Minibinder design against a Dothideomycetes PPPDE domain-containing protein

The target was a PPPDE domain-containing protein from Dothideomycetes, and the sequence used may represent a single domain of it. Its binding site was made mostly of loops, with small contributions from a helix and a strand. All structures were predicted, and every statement about binding rests on calculations made from them, not on measurements.

Target sequence: MSQNGNYFAVYVAVFEHKGGIFPGLSREFMRHSSIVVHVGDAAFDTYHVRGTPGIGLTYIYERYPRDPRSNTTSLLKMDFVAWVLKERYGELQQLAGGVVIQKNFQWNCQNWVRELLNAMVARGLITAGERDAAIARQQEAVCLAFTSESPNTAALHG

Starting binder, a helical minibinder of 66 residues: QDFEGFSEEELFKMYVEEIFEELFSNYSKEEIKEVFKENKKYNPKFKPLIEAVEREYEKRYGEKFE

The two are predicted to dock like this:
Amino acid sequence: MSQNGNYFAVYVAVFEHKGGIFPGLSREFMRHSSIVVHVGDAAFDTYHVRGTPGIGLTYIYERYPRDPRSNTTSLLKMDFVAWVLKERYGELQQLAGGVVIQKNFQWNCQNWVRELLNAMVARGLITAGERDAAIARQQEAVCLAFTSESPNTAALHG
Amino acid sequence: QDFEGFSEEELFKMYVEEIFEELFSNYSKEEIKEVFKENKKYNPKFKPLIEAVEREYEKRYGEKFE
């Protein structure tokens, strides 16, 4: 455990879709996902591609400082992935900016998250076991039954 | 609550309009045609969505997308 605070906690988050709906695409496909890094007491960095699901041409990589729990009614789950050394956080940021955005319409923000996790394993920032568990948690969240209530209460690792 | 006042048809129309506006504000018609052709061929489940966006183009501009 980091006793001197040498680590940032990394999470995977999944959100319900709150826009227009294409009936031929599954609710699971439409759900959004991001990587979230807890970088200070009340400070978070969120990494994702934003765009319209089903049209990969619209995706743009974005990093922004936001706690996904604080201002969204759409958060379904936020699950812990790993501790990442603070001194290596710049490598994570470079990897996130380097994930290739695809024009294949089957590819979405969930794929982007998984590809970032794979790159983090390849760079030695997280283990393969941590990635595999994170992908399983992402898939579990993606497949949650529809509900009128959003579970906004993910626990933080301290 | 977020979409309780909208039919499935209305939600689909909103989705198509959102896609249309994002695509045609950022890419040329020629760029979009190439990507649509590729995805109709290799990802046919998206064909109804692609064709809906093509119809929206034709509706707004009065000319064939092709």

The site took in the target loops around Phe22, Ile55 and Phe105. Each variant carried one substitution and was compared with the parent sequence, meaning the best design up to that point.

Asn39→Phe, in helix 2 of the binder, made predicted binding much weaker, and the complex could no longer be modelled with confidence. Asn39 had hydrogen-bonded to the backbone of target Lys103 and Phe105 while resting against Phe105. A phenyl ring has no polar group to offer a backbone, which probably explained the loss.

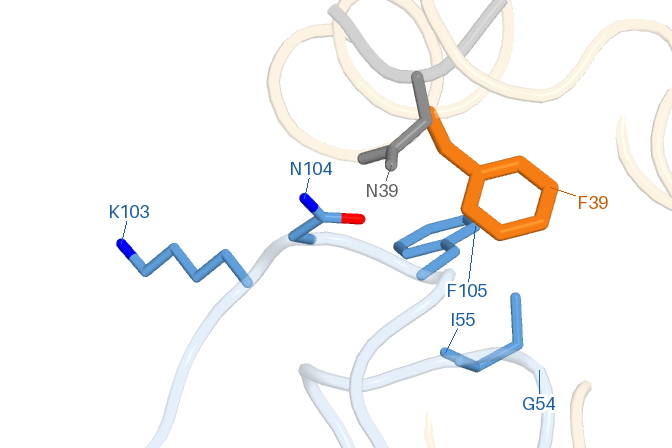
Asn39→Phe laid onto the parent pose near target Lys103, Asn104 and Phe105, with the old side chain gray, the new one orange and target residues blue. The close-ups each come from a single predicted structure, whose polar contacts are dashed; the text follows the consensus of the predictions, so the two can differ.

With Lys45→Glu in binder helix 3, computed binding went down sharply and no reliable pose emerged. The lysine had formed a hydrogen bond with target Gln106. Glutamate is shorter, oppositely charged and unable to donate a hydrogen bond, so it presumably could not keep that link.

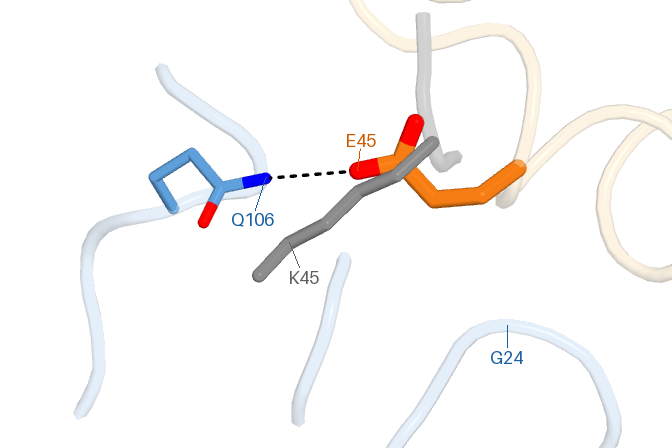
Lys45→Glu beside target Gly24 and Gln106.

Asn39→Ala gave a far poorer predicted binder whose placement was uncertain. A methyl group could hardly crowd the target, so bulk alone did not account for the trouble at this position. The missing amide, with its bonds to the target backbone, was the likelier cause.

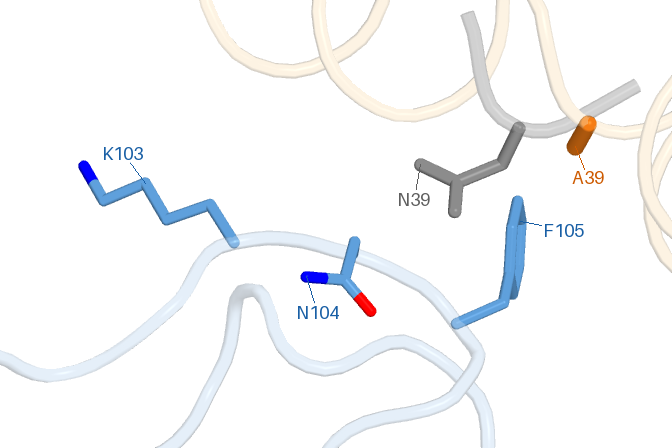
Asn39→Ala beside target Lys103, Asn104 and Phe105.

Asn43→Ser, in the binder loop between helices 2 and 3, was strongly disfavored by the calculation, which found no dependable arrangement of the chains. Asn43 had hydrogen-bonded to target Asn104. Serine is also polar, but its hydroxyl may have lacked the reach or geometry of the amide.

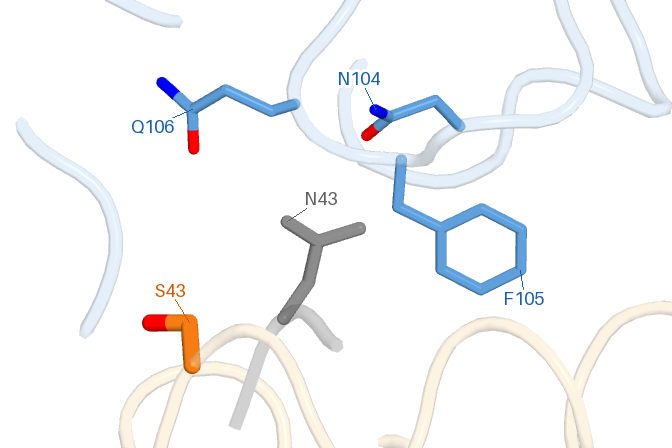
Asn43→Ser overlaid on the parent pose, with target Asn104, Phe105 and Gln106.

Predicted binding was much weaker after Tyr15→His in binder helix 1, and the pose became uncertain. The tyrosine had lain against target Phe22, Met30 and Thr52 and hydrogen-bonded to the backbone of Pro53. The smaller, more polar histidine probably could not provide both that packing and that reach.

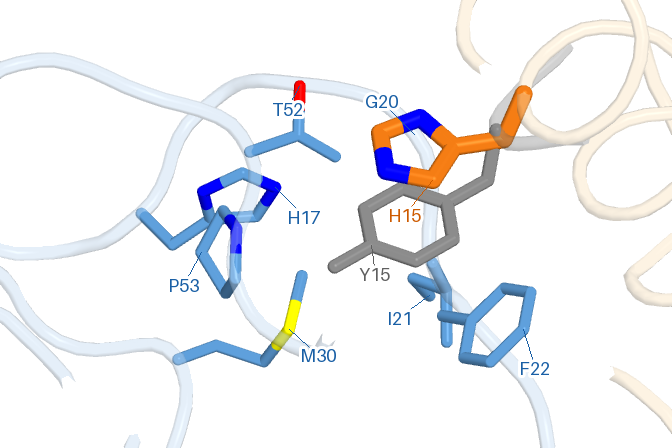
Tyr15→His among target residues including Phe22, Met30, Thr52 and Pro53.

Phe36→Asn in binder helix 2 sent computed binding far down, leaving no trustworthy model of the complex. Phe36 had touched target Phe105. A small polar amide was likely a poor partner for that ring, and may also have supported the binder's own core less well.

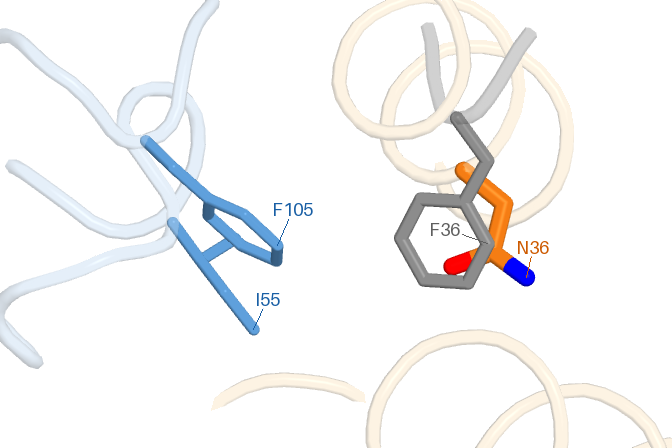
Phe36→Asn near target Ile55 and Phe105.

The calculation heavily disfavored Ile19→Phe in binder helix 1 and could not place the variant reliably. Isoleucine had fitted against target Thr52 and Ile55. Since the replacement was also hydrophobic, the result suggested a problem of size or shape.

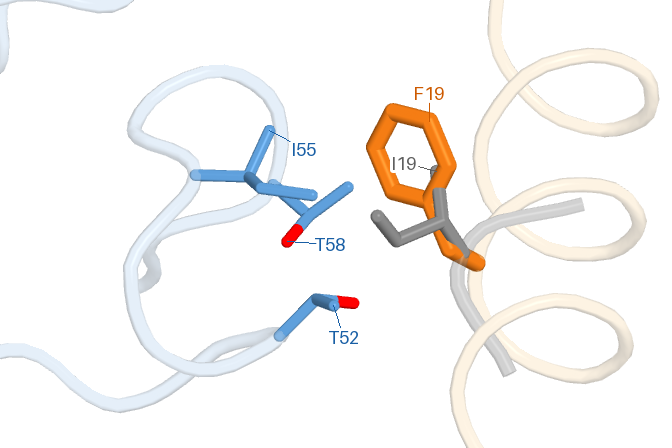
Ile19→Phe facing target Thr52, Ile55 and Thr58.

Phe46→Ala in binder helix 3 produced a much poorer predicted binder with no well-defined pose. The ring had sat among target Leu25, Phe29, Gly54, Phe105 and Gln106, bridging separate parts of the site. Alanine would be expected to leave most of that space empty.

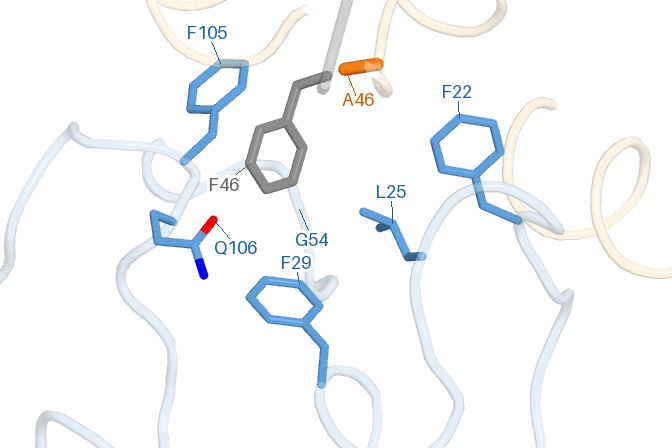
Phe46→Ala set on the parent pose amid target Leu25, Phe29, Gly54, Phe105 and Gln106.

Computed binding dropped steeply with Tyr27→Met, in the binder loop after helix 1, and confidence in the pose was lost. Tyr27 had both covered target Leu57 and hydrogen-bonded to its backbone. Methionine kept a greasy surface but lacked the hydroxyl and rigid ring, either of which may have mattered.

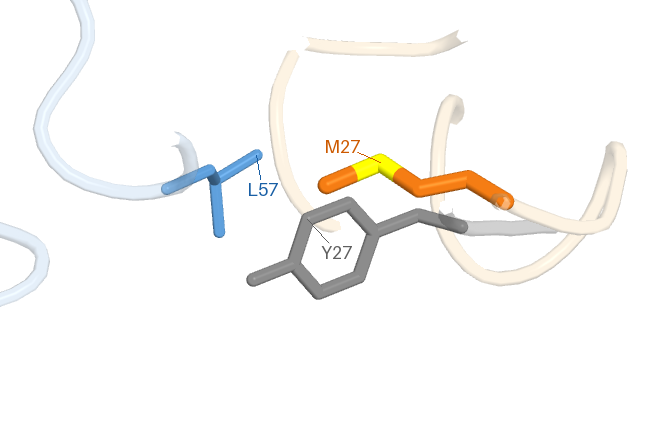
Tyr27→Met superimposed on the parent pose at target Leu57.

Leu49→Ile in binder helix 3 left predicted binding about the same. Leucine had contacted target Gly54 and Ile55, whereas isoleucine contacted Phe22 and Ile55. Elsewhere, binder Lys45 met target Leu25, while binder Phe3 lost target Lys18 and binder Tyr15 lost its bond to the Pro53 backbone. These shifts seemed to cancel, and the parent sequence kept its leucine.

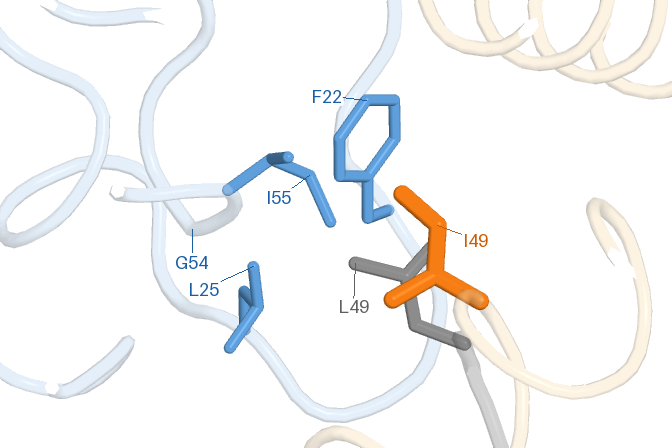
Leu49→Ile with target Phe22, Leu25, Gly54 and Ile55.

Asn39→Leu was strongly disfavored by the calculation and yielded no credible pose. Leucine is close to asparagine in shape but cannot make its side-chain bonds to the target backbone at Lys103 and Phe105. Large, small and similarly sized nonpolar residues had all fared alike here, pointing to a need for the amide's hydrogen bonding.

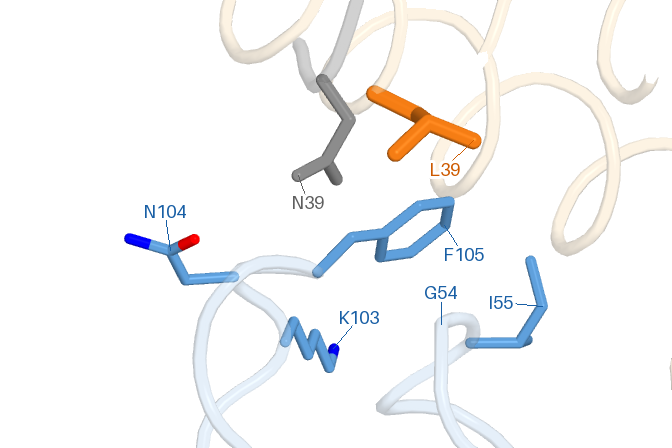
Asn39→Leu placed on the parent pose next to target Lys103, Asn104 and Phe105.

Leu23→Phe in binder helix 1 made for a far poorer predicted binder, with the docking left in doubt. Leu23 had nestled against target Ile55 and Leu57. As at binder position 19, an aromatic ring may have been too large or too flat for this aliphatic patch.

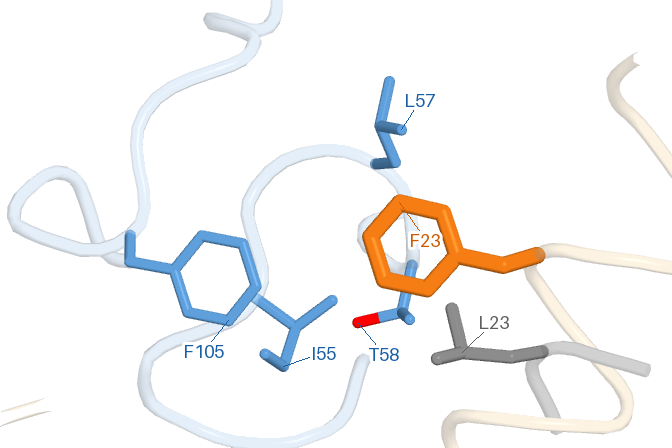
Leu23→Phe near target Ile55, Leu57, Thr58 and Phe105.

After Asn43→Asp in the binder, predicted binding was far weaker and the chains had no confident arrangement. Aspartate preserves the shape of asparagine but replaces its donor group with a charged oxygen. Taken with the serine variant, this suggested that the bond to target Asn104 depended on the neutral amide itself.

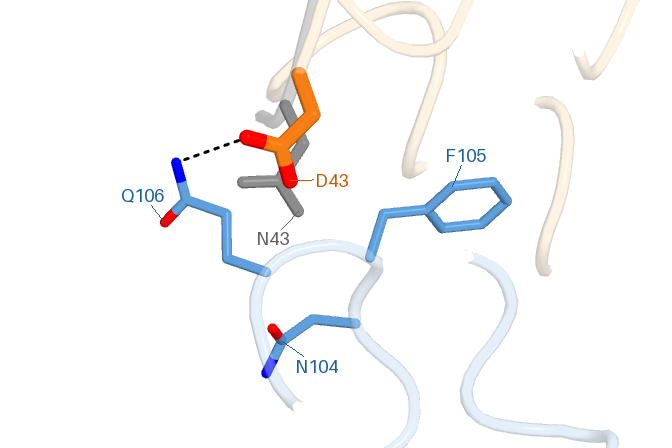
Asn43→Asp beside target Asn104, Phe105 and Gln106.

Ile50→Leu in binder helix 3 brought computed binding down by a large margin, without a reliable pose. Ile50 had leaned on target Phe105. Altered branching might have disturbed the fit, but the contacts did not explain so large an effect from so mild a change.

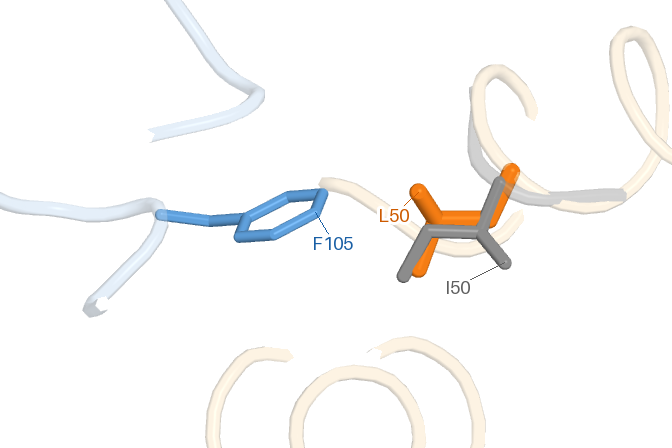
Ile50→Leu next to target Phe105.

Leu11→Trp in binder helix 1 made predicted binding stronger. Leucine had only grazed target Gly20, whereas tryptophan spread across His17, Gly19 and Gly20. Glycines leave their backbone exposed, which plausibly suited a broad, flat indole. Binder Phe12 also gained target Gly20 and Ile21, and binder Val16 reached target Phe22, although binder Phe3 lost target Lys18. This variant became the parent sequence.

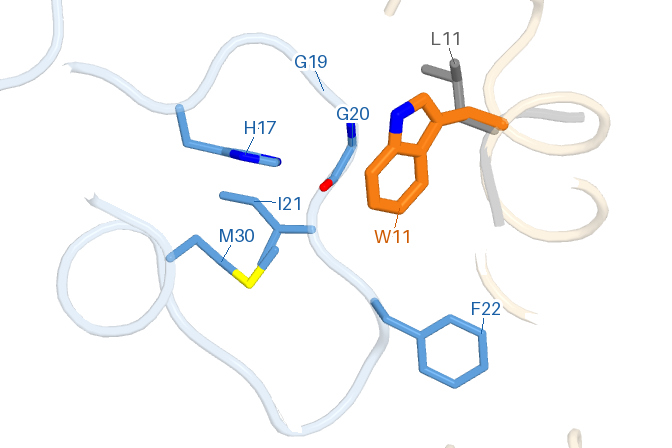
Leu11→Trp, with the old binder laid onto the new pose, by target His17, Gly19 and Gly20.

On the Trp11 parent, Lys45→Gly was a much poorer predicted binder and could not be docked with confidence. Glycine removed the side chain that bonded to target Gln106 and may also have loosened helix 3. Both this result and the glutamate one were consistent with a need for lysine's long, hydrogen-bond-donating side chain.

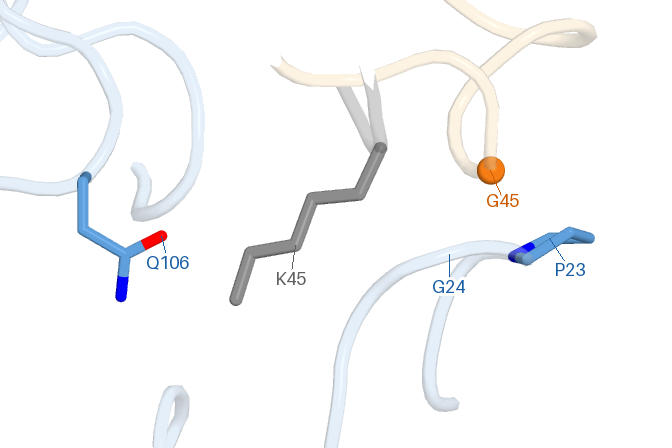
Lys45→Gly overlaid on the parent pose near target Pro23, Gly24 and Gln106.

Computed binding went down with Glu22→Ile in binder helix 1. Both side chains touched target Thr58, so the local contact did not explain the decline. Further along the helix, binder Trp11 lost target His17 and binder Phe12 lost target Gly20 and Ile21, perhaps because the helix sat a little differently. Glutamate was retained.

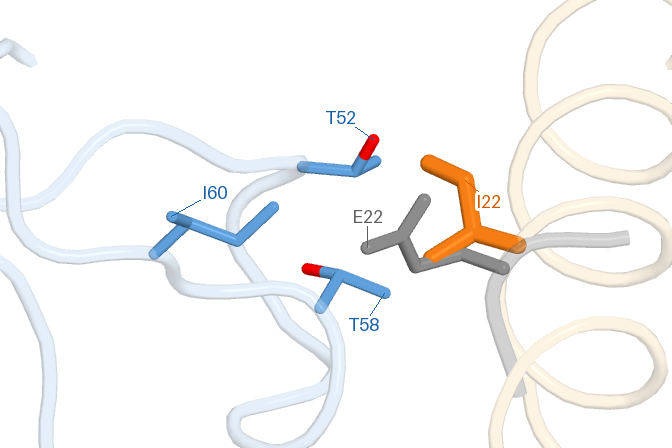
Glu22→Ile with target Thr52, Thr58 and Ile60.

Phe12→Ile in binder helix 1 gave a better predicted binder. Phenylalanine had touched target Gly20, Ile21, Phe22 and Pro23, while isoleucine touched only Pro23. However, binder Glu8 now met Pro23 too, and binder Tyr15 gained packing against target Ile55 and a hydrogen bond to its backbone. Contacts from binder Trp11, Tyr15 and Val16 to target His17, Met30 and Phe22, respectively, were lost. The smaller side chain may have let the helix settle more favorably, and the substitution was kept.

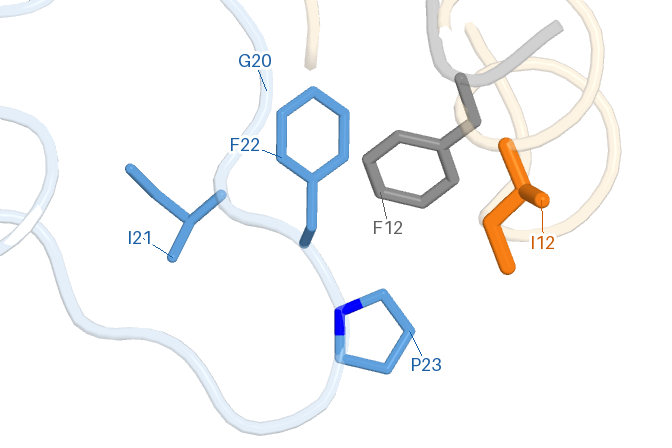
Phe12→Ile against target Gly20, Ile21, Phe22 and Pro23.

The best design overall combined Leu11→Trp and Phe12→Ile. Its predicted binding was far stronger than that of the starting design, and its interface was modelled with confidence.

Final sequence: QDFEGFSEEEWIKMYVEEIFEELFSNYSKEEIKEVFKENKKYNPKFKPLIEAVEREYEKRYGEKFE

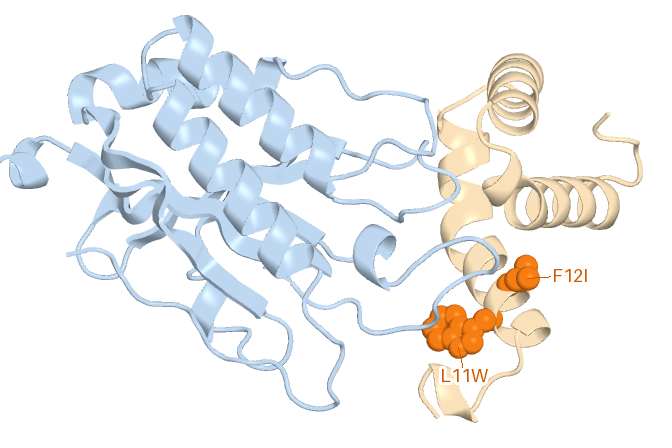
The whole final complex, with the target pale blue, the binder pale orange and the side chains that differ from the start as orange spheres.

The predictions favored a binder that paired hydrophobic packing with specific hydrogen bonds. Along the target loop from Lys103 to Gln106, they favored amides at binder positions 39 and 43 and lysine at 45. Around target Phe105, they favored phenylalanine at binder positions 36 and 46 and isoleucine at 50. The target stretch from Thr52 to Leu57 was best met by binder Ile19 and Leu23, flanked by Tyr15 and Tyr27, which both packed and bonded to its backbone. The target's glycine-rich loop suited a broad aromatic at binder position 11, with the more compact isoleucine at 12. Binder position 49 accepted leucine or isoleucine.

The calculations argued against replacing the hydrogen-bonding side chains, even with close relatives, and against shrinking the rings at binder positions 36 and 46. They also disfavored phenylalanine at 19 or 23, leucine at 50, and isoleucine in place of the binder's Glu22.